Side-chain replacements in a minibinder against a SpoVG family protein

The target was a bacterial SpoVG family protein, possibly a single domain of it. The site lay mainly across strands and loops, combining nonpolar side chains with several basic ones and an acidic loop. The binder was a helical minibinder of 80 residues. All structures and effects on binding described here were computed, not measured.

Target sequence: MNITEVHVRMNARGKLRAFASITIDGWFVVRGLKVIEKVTGDLFVAMPTRDDNGRDICHPVHQQGRAYLTERVLAAYETTARGARDRDRQPTEGAQPQADA

Starting binder sequence: SERAEIEKDLKDNMVDILMEYLGMSEEEAEEYVEKEFDEGRIENLVNLLERIMEKFPGSEFLEVMKEIVTESIEKLEALQ

Modelled complex:
């Protein structure tokens, strides 16, 4: 399993720093990940959750998978956060928007 | 001031929670949170967060947010 793309959208307020989506193996997208800055200053990547009960829709089932996903999302977050400080555009990772969604 | 910054952080985090879990618009969430601050009822925001967490058990996001909100409250209490 390879994460082939990560898209990050910066949040303007609070310790919820960003929303993210990942593409797995070039064909499967997971949306609704969140990047949160914990009280320690460390960043935490939360899984997408159901709107009706808050349970994870999907999640890694072991530590190595969780670490891999986290590292990929946080790397994209840091790149996007640097671009946001440059004030050129929204945190869309510098690429042109896709035609749709 | 330091108090105002901590209050802004607490408000911002609660707004995000209300938007994500109660479906409030940004404006609705901001008004709700400001009202509880203006009326001196910050504890009601903590109670609301706990009720949201009961509705959404096991949410790691809400667990982390609860820690963040709790720290903000402790900082405000230390400044009084």
């Amino acid at each position: 399993m390879n994460i082939t793309e990560v898209h990050v959208r910066m949040n303007a307020r609070g310790k919820l720093r960003a929303f993210a989506s990942i593409t797995i193996d070039g064909w499967f997208v997971v949306r609704g990940l969140k990047v949160i800055e914990k009280v320690t200053g460390d960043l935490f990547v939360a899984m997408p959750t159901r709107d009706d009960n808050g349970r994870d829709i999907c999640h890694p089932v072991h530590q190595q998978g969780r670490a891999y996903l986290t590292e990929r999302v946080l790397a994209a977050y840091e790149t996007t956060a640097r671009g946001a400080r440059d004030r050129d555009r929204q945190p869309t990772e510098g690429a042109q928007p896709q035609a749709d969604a | 001031s330091e108090r105002a910054e901590i209050e802004k952080d607490l408000k911002d985090n609660m707004v995000d929670i209300l938007m994500e879990y109660l479906g409030m618009s940004e404006e609705e969430a901001e008004e709700y949170v400001e009202k509880e601050f203006d009326e001196g009822r910050i504890e009601n925001l903590v109670n609301l967060l706990e009720r949201i967490m009961e509705k959404f058990p096991g949410s790691e996001f809400l667990e982390v947010m609860k820690e963040i909100v709790t720290e903000s409250i402790e900082k405000l209490e230390a400044l009084q």

At the start, binder helices 1 and 2 met the loop around target Arg13, helix 4 covered target Ile36, Val39 and Phe44, and a binder loop reached target Gly54. Each mutant was made from, and compared with, the best design so far, which I call the working design.

In simulations of the complex, Asp12Ala + Asp16Lys bound far less favorably than the starting design. Both aspartates had rested against target Arg13, and Asp16 had also formed a salt bridge with it, hydrogen-bonded to target Asn11 and touched target Leu16. The mutant had no reliable pose. A lysine facing an arginine was a plausible cause, though the pair did not isolate it.

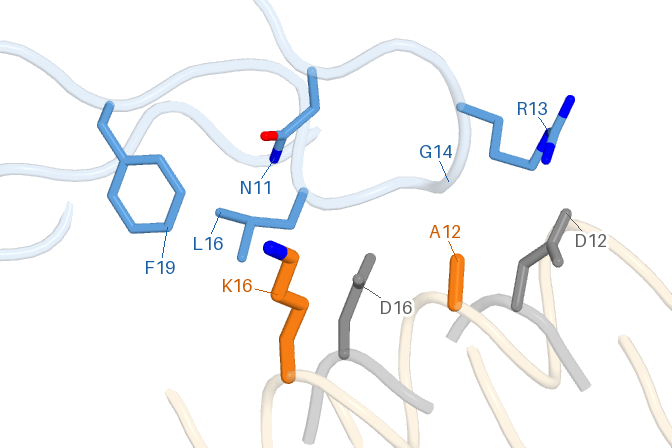
Asp12Ala + Asp16Lys near target Asn11, Arg13 and Leu16, with old side chains in gray, new ones in orange and target residues in blue. The close-ups each come from a single predicted structure, whose polar contacts are dashed; the description keeps to bonds found in a majority of the models.

Versus the working design, Glu26Gln + Val64Leu was predicted to be the weaker binder. Glu26 had made a salt bridge with target Arg13, and Val64 had sat against target Lys38 and Phe44. The mutant could not be placed confidently, so lost charge pairing and crowding by the longer leucine both remained guesses.

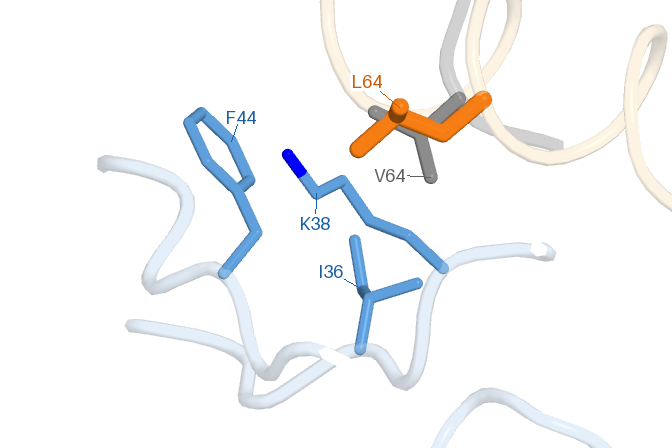
Val64Leu beside target Ile36, Lys38 and Phe44.

For Asp12Lys + Asp16Lys, the computed verdict was a large loss. No trustworthy binding geometry emerged. Two acids beside target Arg13 had become two bases, which probably turned local attraction into repulsion.

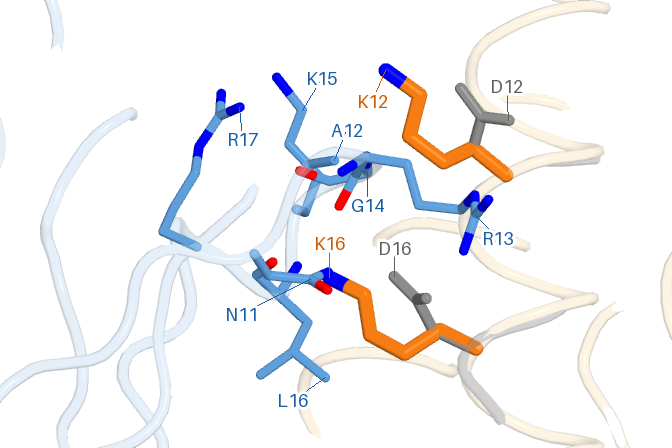
Asp12Lys + Asp16Lys laid onto the earlier design's pose, near target Asn11, Arg13 and Leu16.

When the binder took on Lys66Tyr + Glu71His, predicted binding improved, and this became the working design. Binder position 66 had no consistent target contact before or after, while His71 leaned on target Val39 just as the glutamate had. The contacts did not explain the gain or show which replacement supplied it.

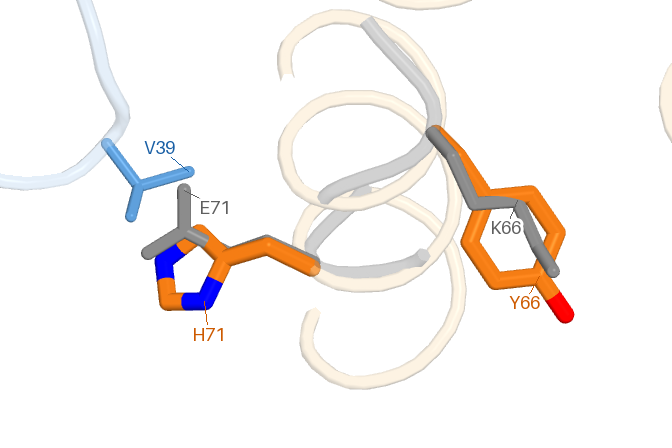
Lys66Tyr + Glu71His, shown with target Val39.

In silico, Phe56Met + Ser59Asn raised affinity, and both were carried forward. Met56 kept the phenylalanine's contacts with target Asn53 and Gly54 but not Asp52. Ser59 had only grazed target Gly54, whereas Asn59 hydrogen-bonded to its backbone, and binder Val64 picked up a contact with target Lys38. Glycine leaves its backbone accessible, which may have suited the longer amide, although either replacement could have contributed.

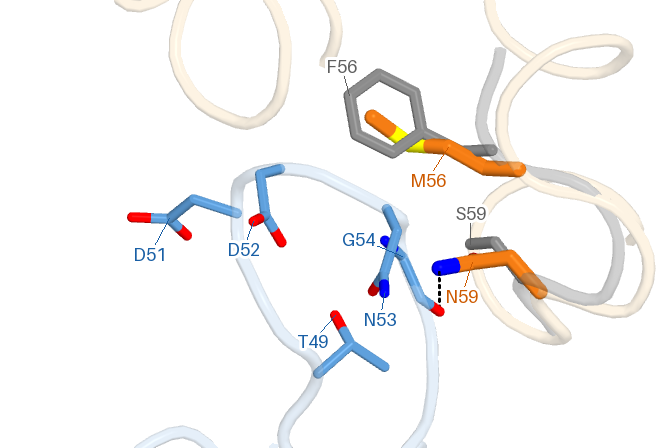
Phe56Met + Ser59Asn beside target Thr49 and the stretch from Asp51 to Gly54.

The predicted binding outlook for Tyr21Phe + Asn59Ala was strongly negative. Removing the hydroxyl of Tyr21 ended a hydrogen bond to target Thr49, and Ala59 touched target Gly54 without bonding to it. Contacts from binder Glu20 to target Lys34 and binder Val64 to target Lys38 also disappeared. The missing hydrogen bonds probably mattered, in unknown proportions.

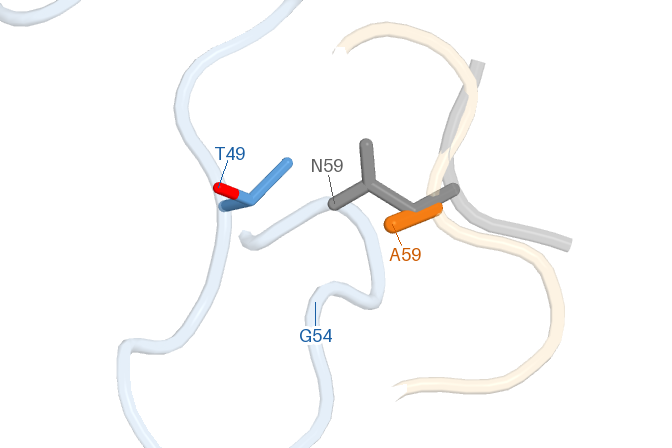
Asn59Ala beside target Thr49 and Gly54.

The simulated Phe61Trp mutant bound much less favorably than the working design. Phe61 had nestled against target Leu16, Lys34 and Ile36, and tryptophan traded Leu16 for target Ala46. Binder Val64 lost target Ile36, while binder Glu20 left target Phe19 and came near the like-charged target Asp51. The larger ring seemed to disturb the surrounding fit, outweighing any relief from binder Glu60 no longer lying near target Asp56.

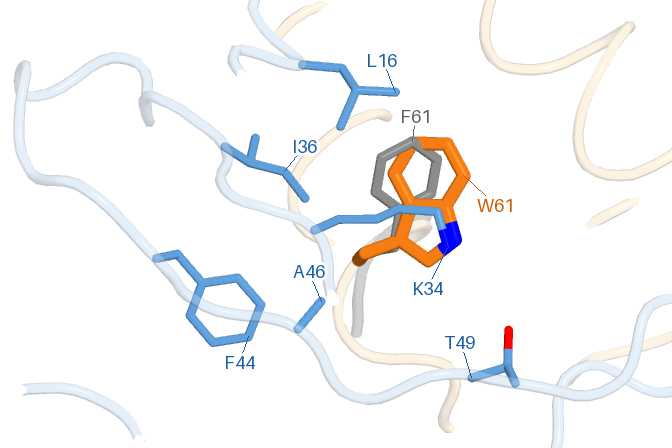
Phe61Trp among target Leu16, Lys34, Ile36 and Ala46.

Compared with the working design, Asn13Gln was expected to be a far weaker binder. Glutamine preserved the packing and backbone hydrogen bond with target Lys15 and added a contact with target Gly14. However, binder Asp16 lost its hydrogen bond to target Asn11, and binder Glu20 lost target Phe19. Accommodating one extra methylene may have shifted the rest of helix 1.

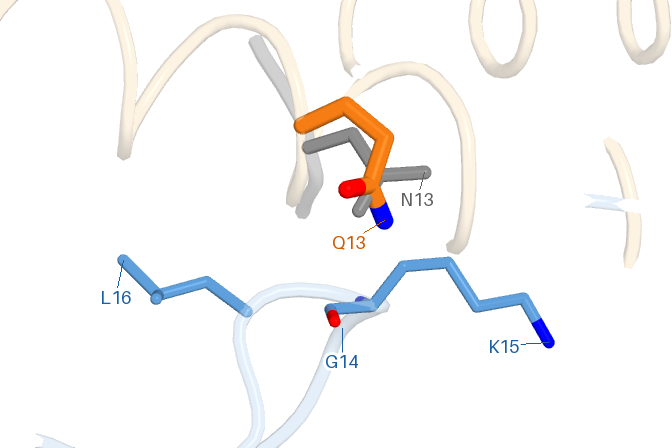
Asn13Gln beside target Gly14, Lys15 and Leu16.

The computed verdict on Asn59Trp was a heavy loss. Tryptophan touched target Thr49 and Gly54 and hydrogen-bonded to Thr49, but gave up the bond to the Gly54 backbone. Binder Met56 also came away from Gly54, and binder Val64 from target Lys38. The new bond apparently could not make up for the old one and the added bulk.

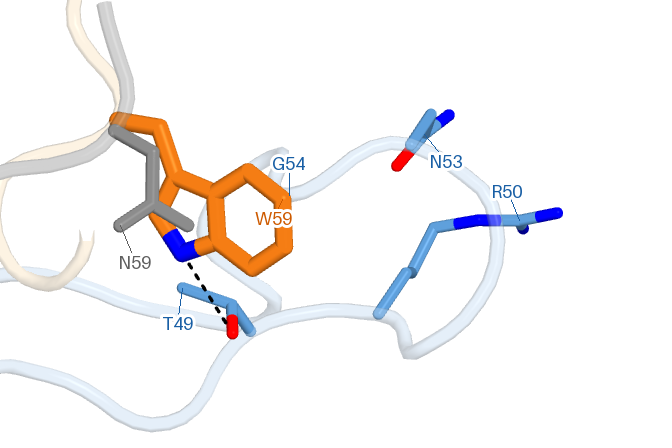
Asn59Trp near target Thr49, Asn53 and Gly54.

Giving the binder Asp12His resulted in weaker modelled binding. Asp12 had both packing and a salt bridge with target Arg13 in this working design, and histidine retained only the packing. Binder Val64 lost target Lys38 too. The bulkier ring may have fitted poorly, so the loss could not simply be assigned to charge.

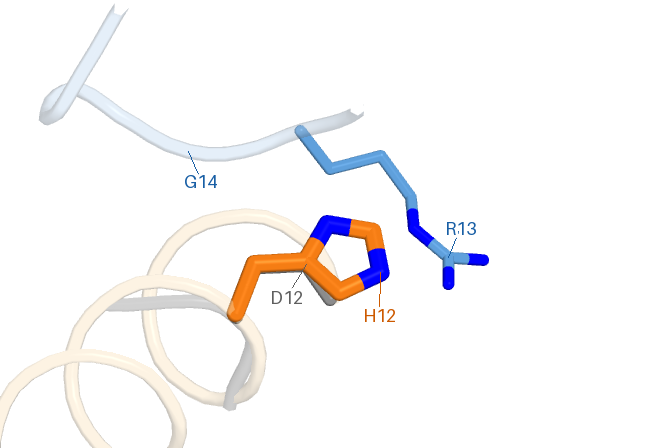
Asp12His beside target Arg13 and Gly14.

In silico, Glu30Asp + Asn59Val lowered affinity. The shorter acid at binder position 30 still formed a salt bridge with target Arg13, while Val59 lay against target Gly54 with no hydrogen bond. Binder Glu60 was no longer close to target Asp56, but that did not rescue the mutant. Valine was the likelier culprit, since its side chain cannot hydrogen-bond.

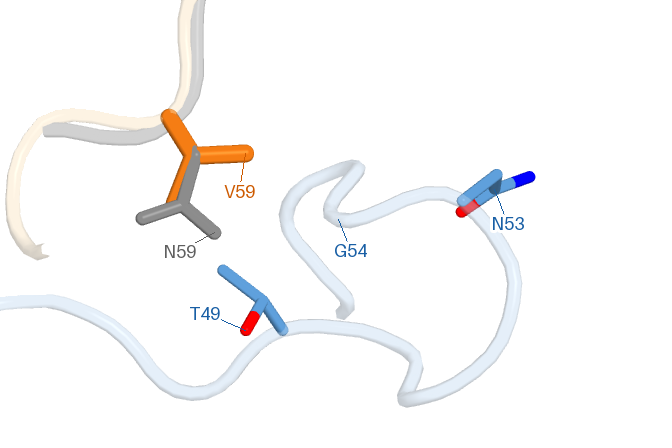
Asn59Val near target Thr49, Asn53 and Gly54.

For Gly23Lys, the predicted binding outlook was positive, and the replacement joined the working design. The glycine, in a binder loop, had made no lasting target contact. Lysine reached target Asp51, packing against it and forming a salt bridge. A long, positive side chain presumably suited this acidic part of the target, and it cost no existing contacts.

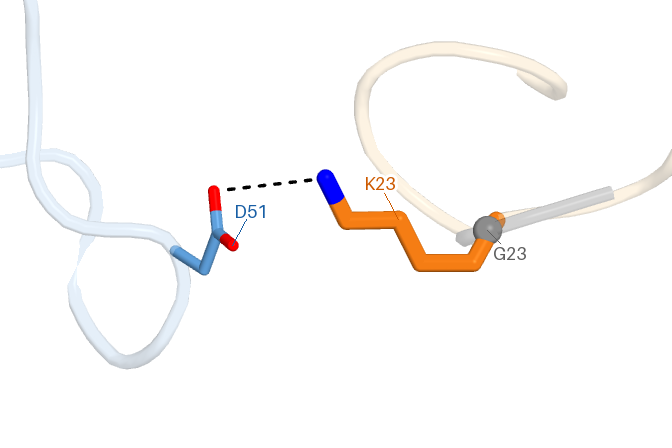
Gly23Lys beside target Asp51.

Simulations had Asp12Ser + Asn59Phe binding far less favorably than the working design. Asp12 had touched target Arg13 and Asn59 had bonded to the backbone of target Gly54, but the mutant's pose was too uncertain to read. Trouble from a large ring at binder position 59 would agree with the tryptophan result.

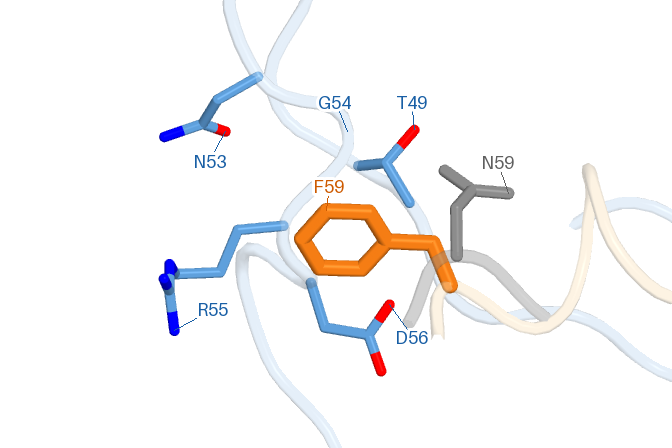
Asn59Phe near target Thr49, Asn53, Gly54 and Asp56.

Against the working design, Met56Phe was the weaker binder by prediction. Restoring the original phenylalanine recovered the contact with target Asp52 while keeping Asn53 and Gly54, so touching more residues did not help. This reversal showed that methionine had value of its own, perhaps because a flexible chain fitted the polar loop better than a rigid ring.

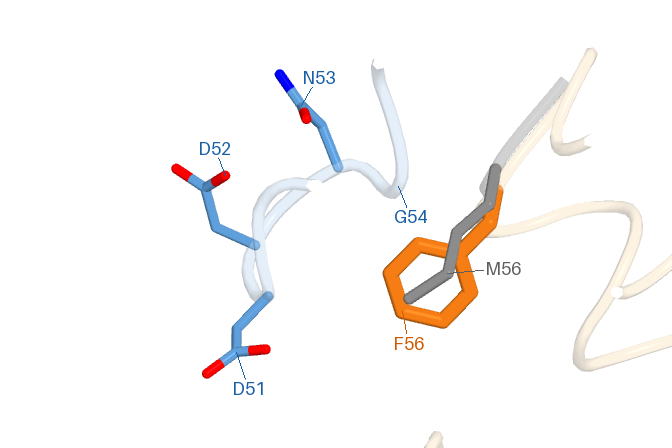
Met56Phe beside target Asp52, Asn53 and Gly54.

Asp12Val + Val64Gln was computed to be a loss. Val12 touched target Arg13 and added Gly14, although binder Val15 lost Arg13. Val64 had been packed against target Ile36, Lys38 and Phe44, and glutamine kept only Lys38. A polar amide was probably a poor match for that nonpolar patch, though both replacements may have played a part.

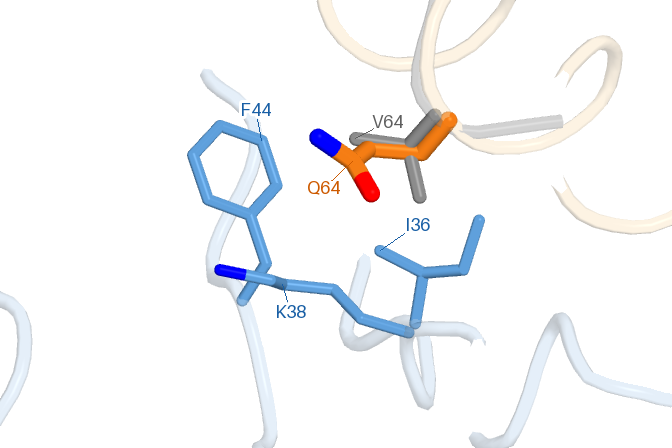
Val64Gln beside target Ile36, Lys38 and Phe44.

With Asp12Asn + Ile68Thr in the binder, predicted binding fell sharply. Asn12 stayed against target Arg13, as the aspartate had. Ile68 had spanned target Lys15 and Val39, while the smaller, more polar threonine reached only Lys15. That suggested lost hydrophobic packing, without excluding a cost at binder position 12.

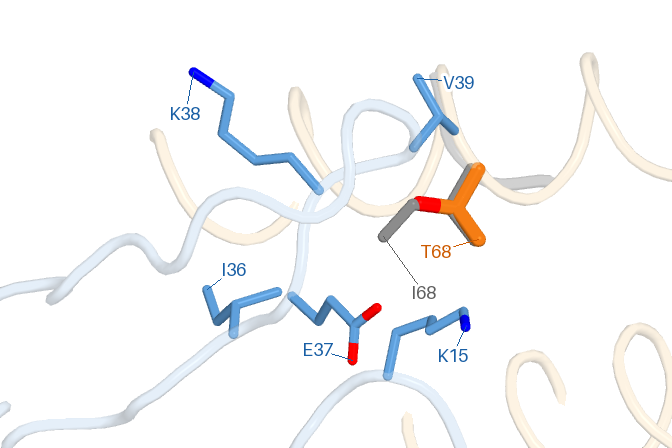
Ile68Thr near target Lys15, Ile36 and Val39.

In silico, Asp12Ala left affinity about the same, and it was not adopted. Alanine still touched target Arg13, although binder Val15 and Glu26 stopped packing against that residue. The acid at binder position 12 therefore looked dispensable here, which pointed to Asp16Lys as the main problem in the earlier Asp12Ala + Asp16Lys mutant.

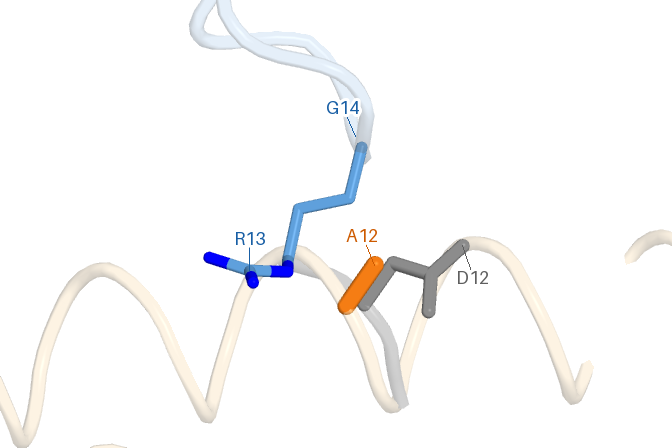
Asp12Ala beside target Arg13 and Gly14.

In the modelled complex, Met56Tyr + Glu60Trp bound much less favorably than the working design. Tyr56 kept target Asn53 and Gly54 and gained a hydrogen bond to the backbone of target Asp51. Trp60 stayed on target Phe44 and removed the like-charge pairing with target Asp56, but forfeited the salt bridge to target Arg66. Binder Lys23 also stopped packing against Asp51, and binder Val64 lost target Ile36 and Lys38. The two large rings may have displaced their neighbors.

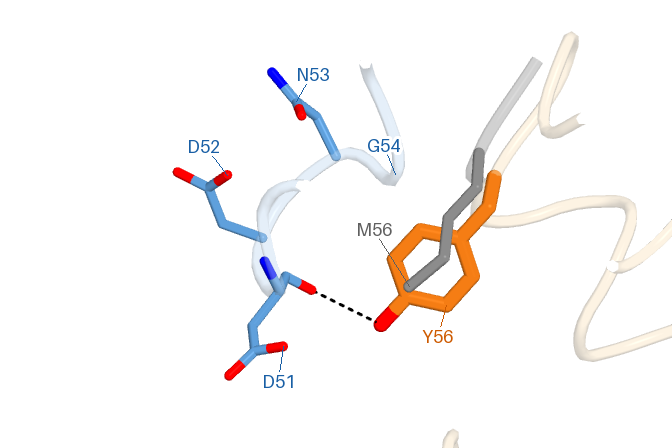
Met56Tyr beside target Asp51, Asn53 and Gly54.

Versus the working design, Asp12Thr + Ile68Tyr was predicted to bind far more weakly. Asp12 had contacted target Arg13, and Ile68 target Lys15 and Val39, but the mutant gave no dependable pose for comparison. Tyrosine may have been too large for the isoleucine's place, though that remained a guess.

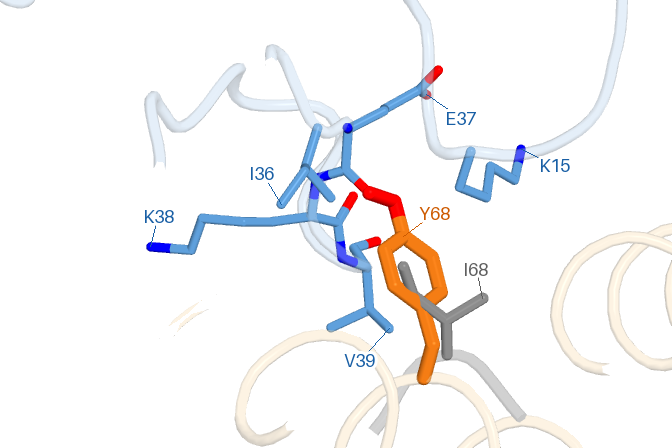
Ile68Tyr near target Lys15, Ile36 and Val39.

The best design overall carried Gly23Lys + Phe56Met + Ser59Asn + Lys66Tyr + Glu71His. It was predicted to bind far better than the starting design, and its interface was modelled with confidence.

Final binder sequence: SERAEIEKDLKDNMVDILMEYLKMSEEEAEEYVEKEFDEGRIENLVNLLERIMEKMPGNEFLEVMYEIVTHSIEKLEALQ

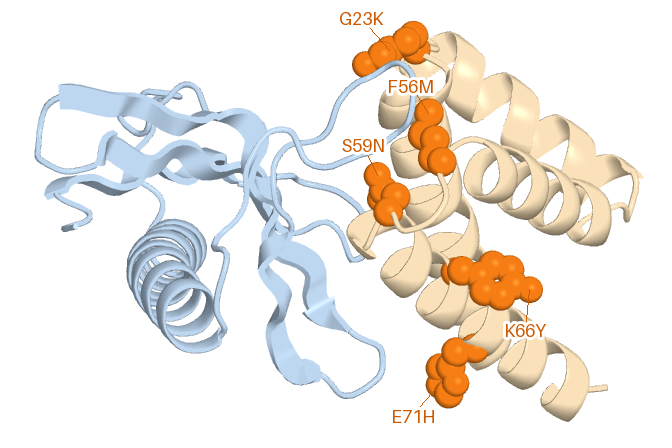
The whole final complex, with the target in pale blue, the binder in pale orange and the side chains that differ from the start as orange spheres.

Taken together, the predictions favored matching charge locally. Binder Asp16, Glu26 and Glu30 paired with target Arg13, while binder Lys23 paired with target Asp51 and helped by itself. Binder Glu60 paired with target Arg66, though it was never changed alone. Binder position 12 tolerated alanine but did less well with histidine. At the backbone of target Lys15 and Gly54, the preference was for compact hydrogen-bonding amides, binder Asn13 and Asn59, with flexible Met56 near the latter.

Over the target's nonpolar patch of Leu16, Ile36, Val39 and Phe44, the predictions favored hydrophobic side chains of the original size, binder Phe61, Val64 and Ile68, although the evidence for the last two came only from paired replacements. Binder Tyr66 and His71 were favored as a pair, for unclear reasons. The changes to avoid in the binder appeared to be positive charge at 16, a longer amide at 13, a larger ring at 61, aromatic rings at 56 or 59, and polar side chains at 64 or 68.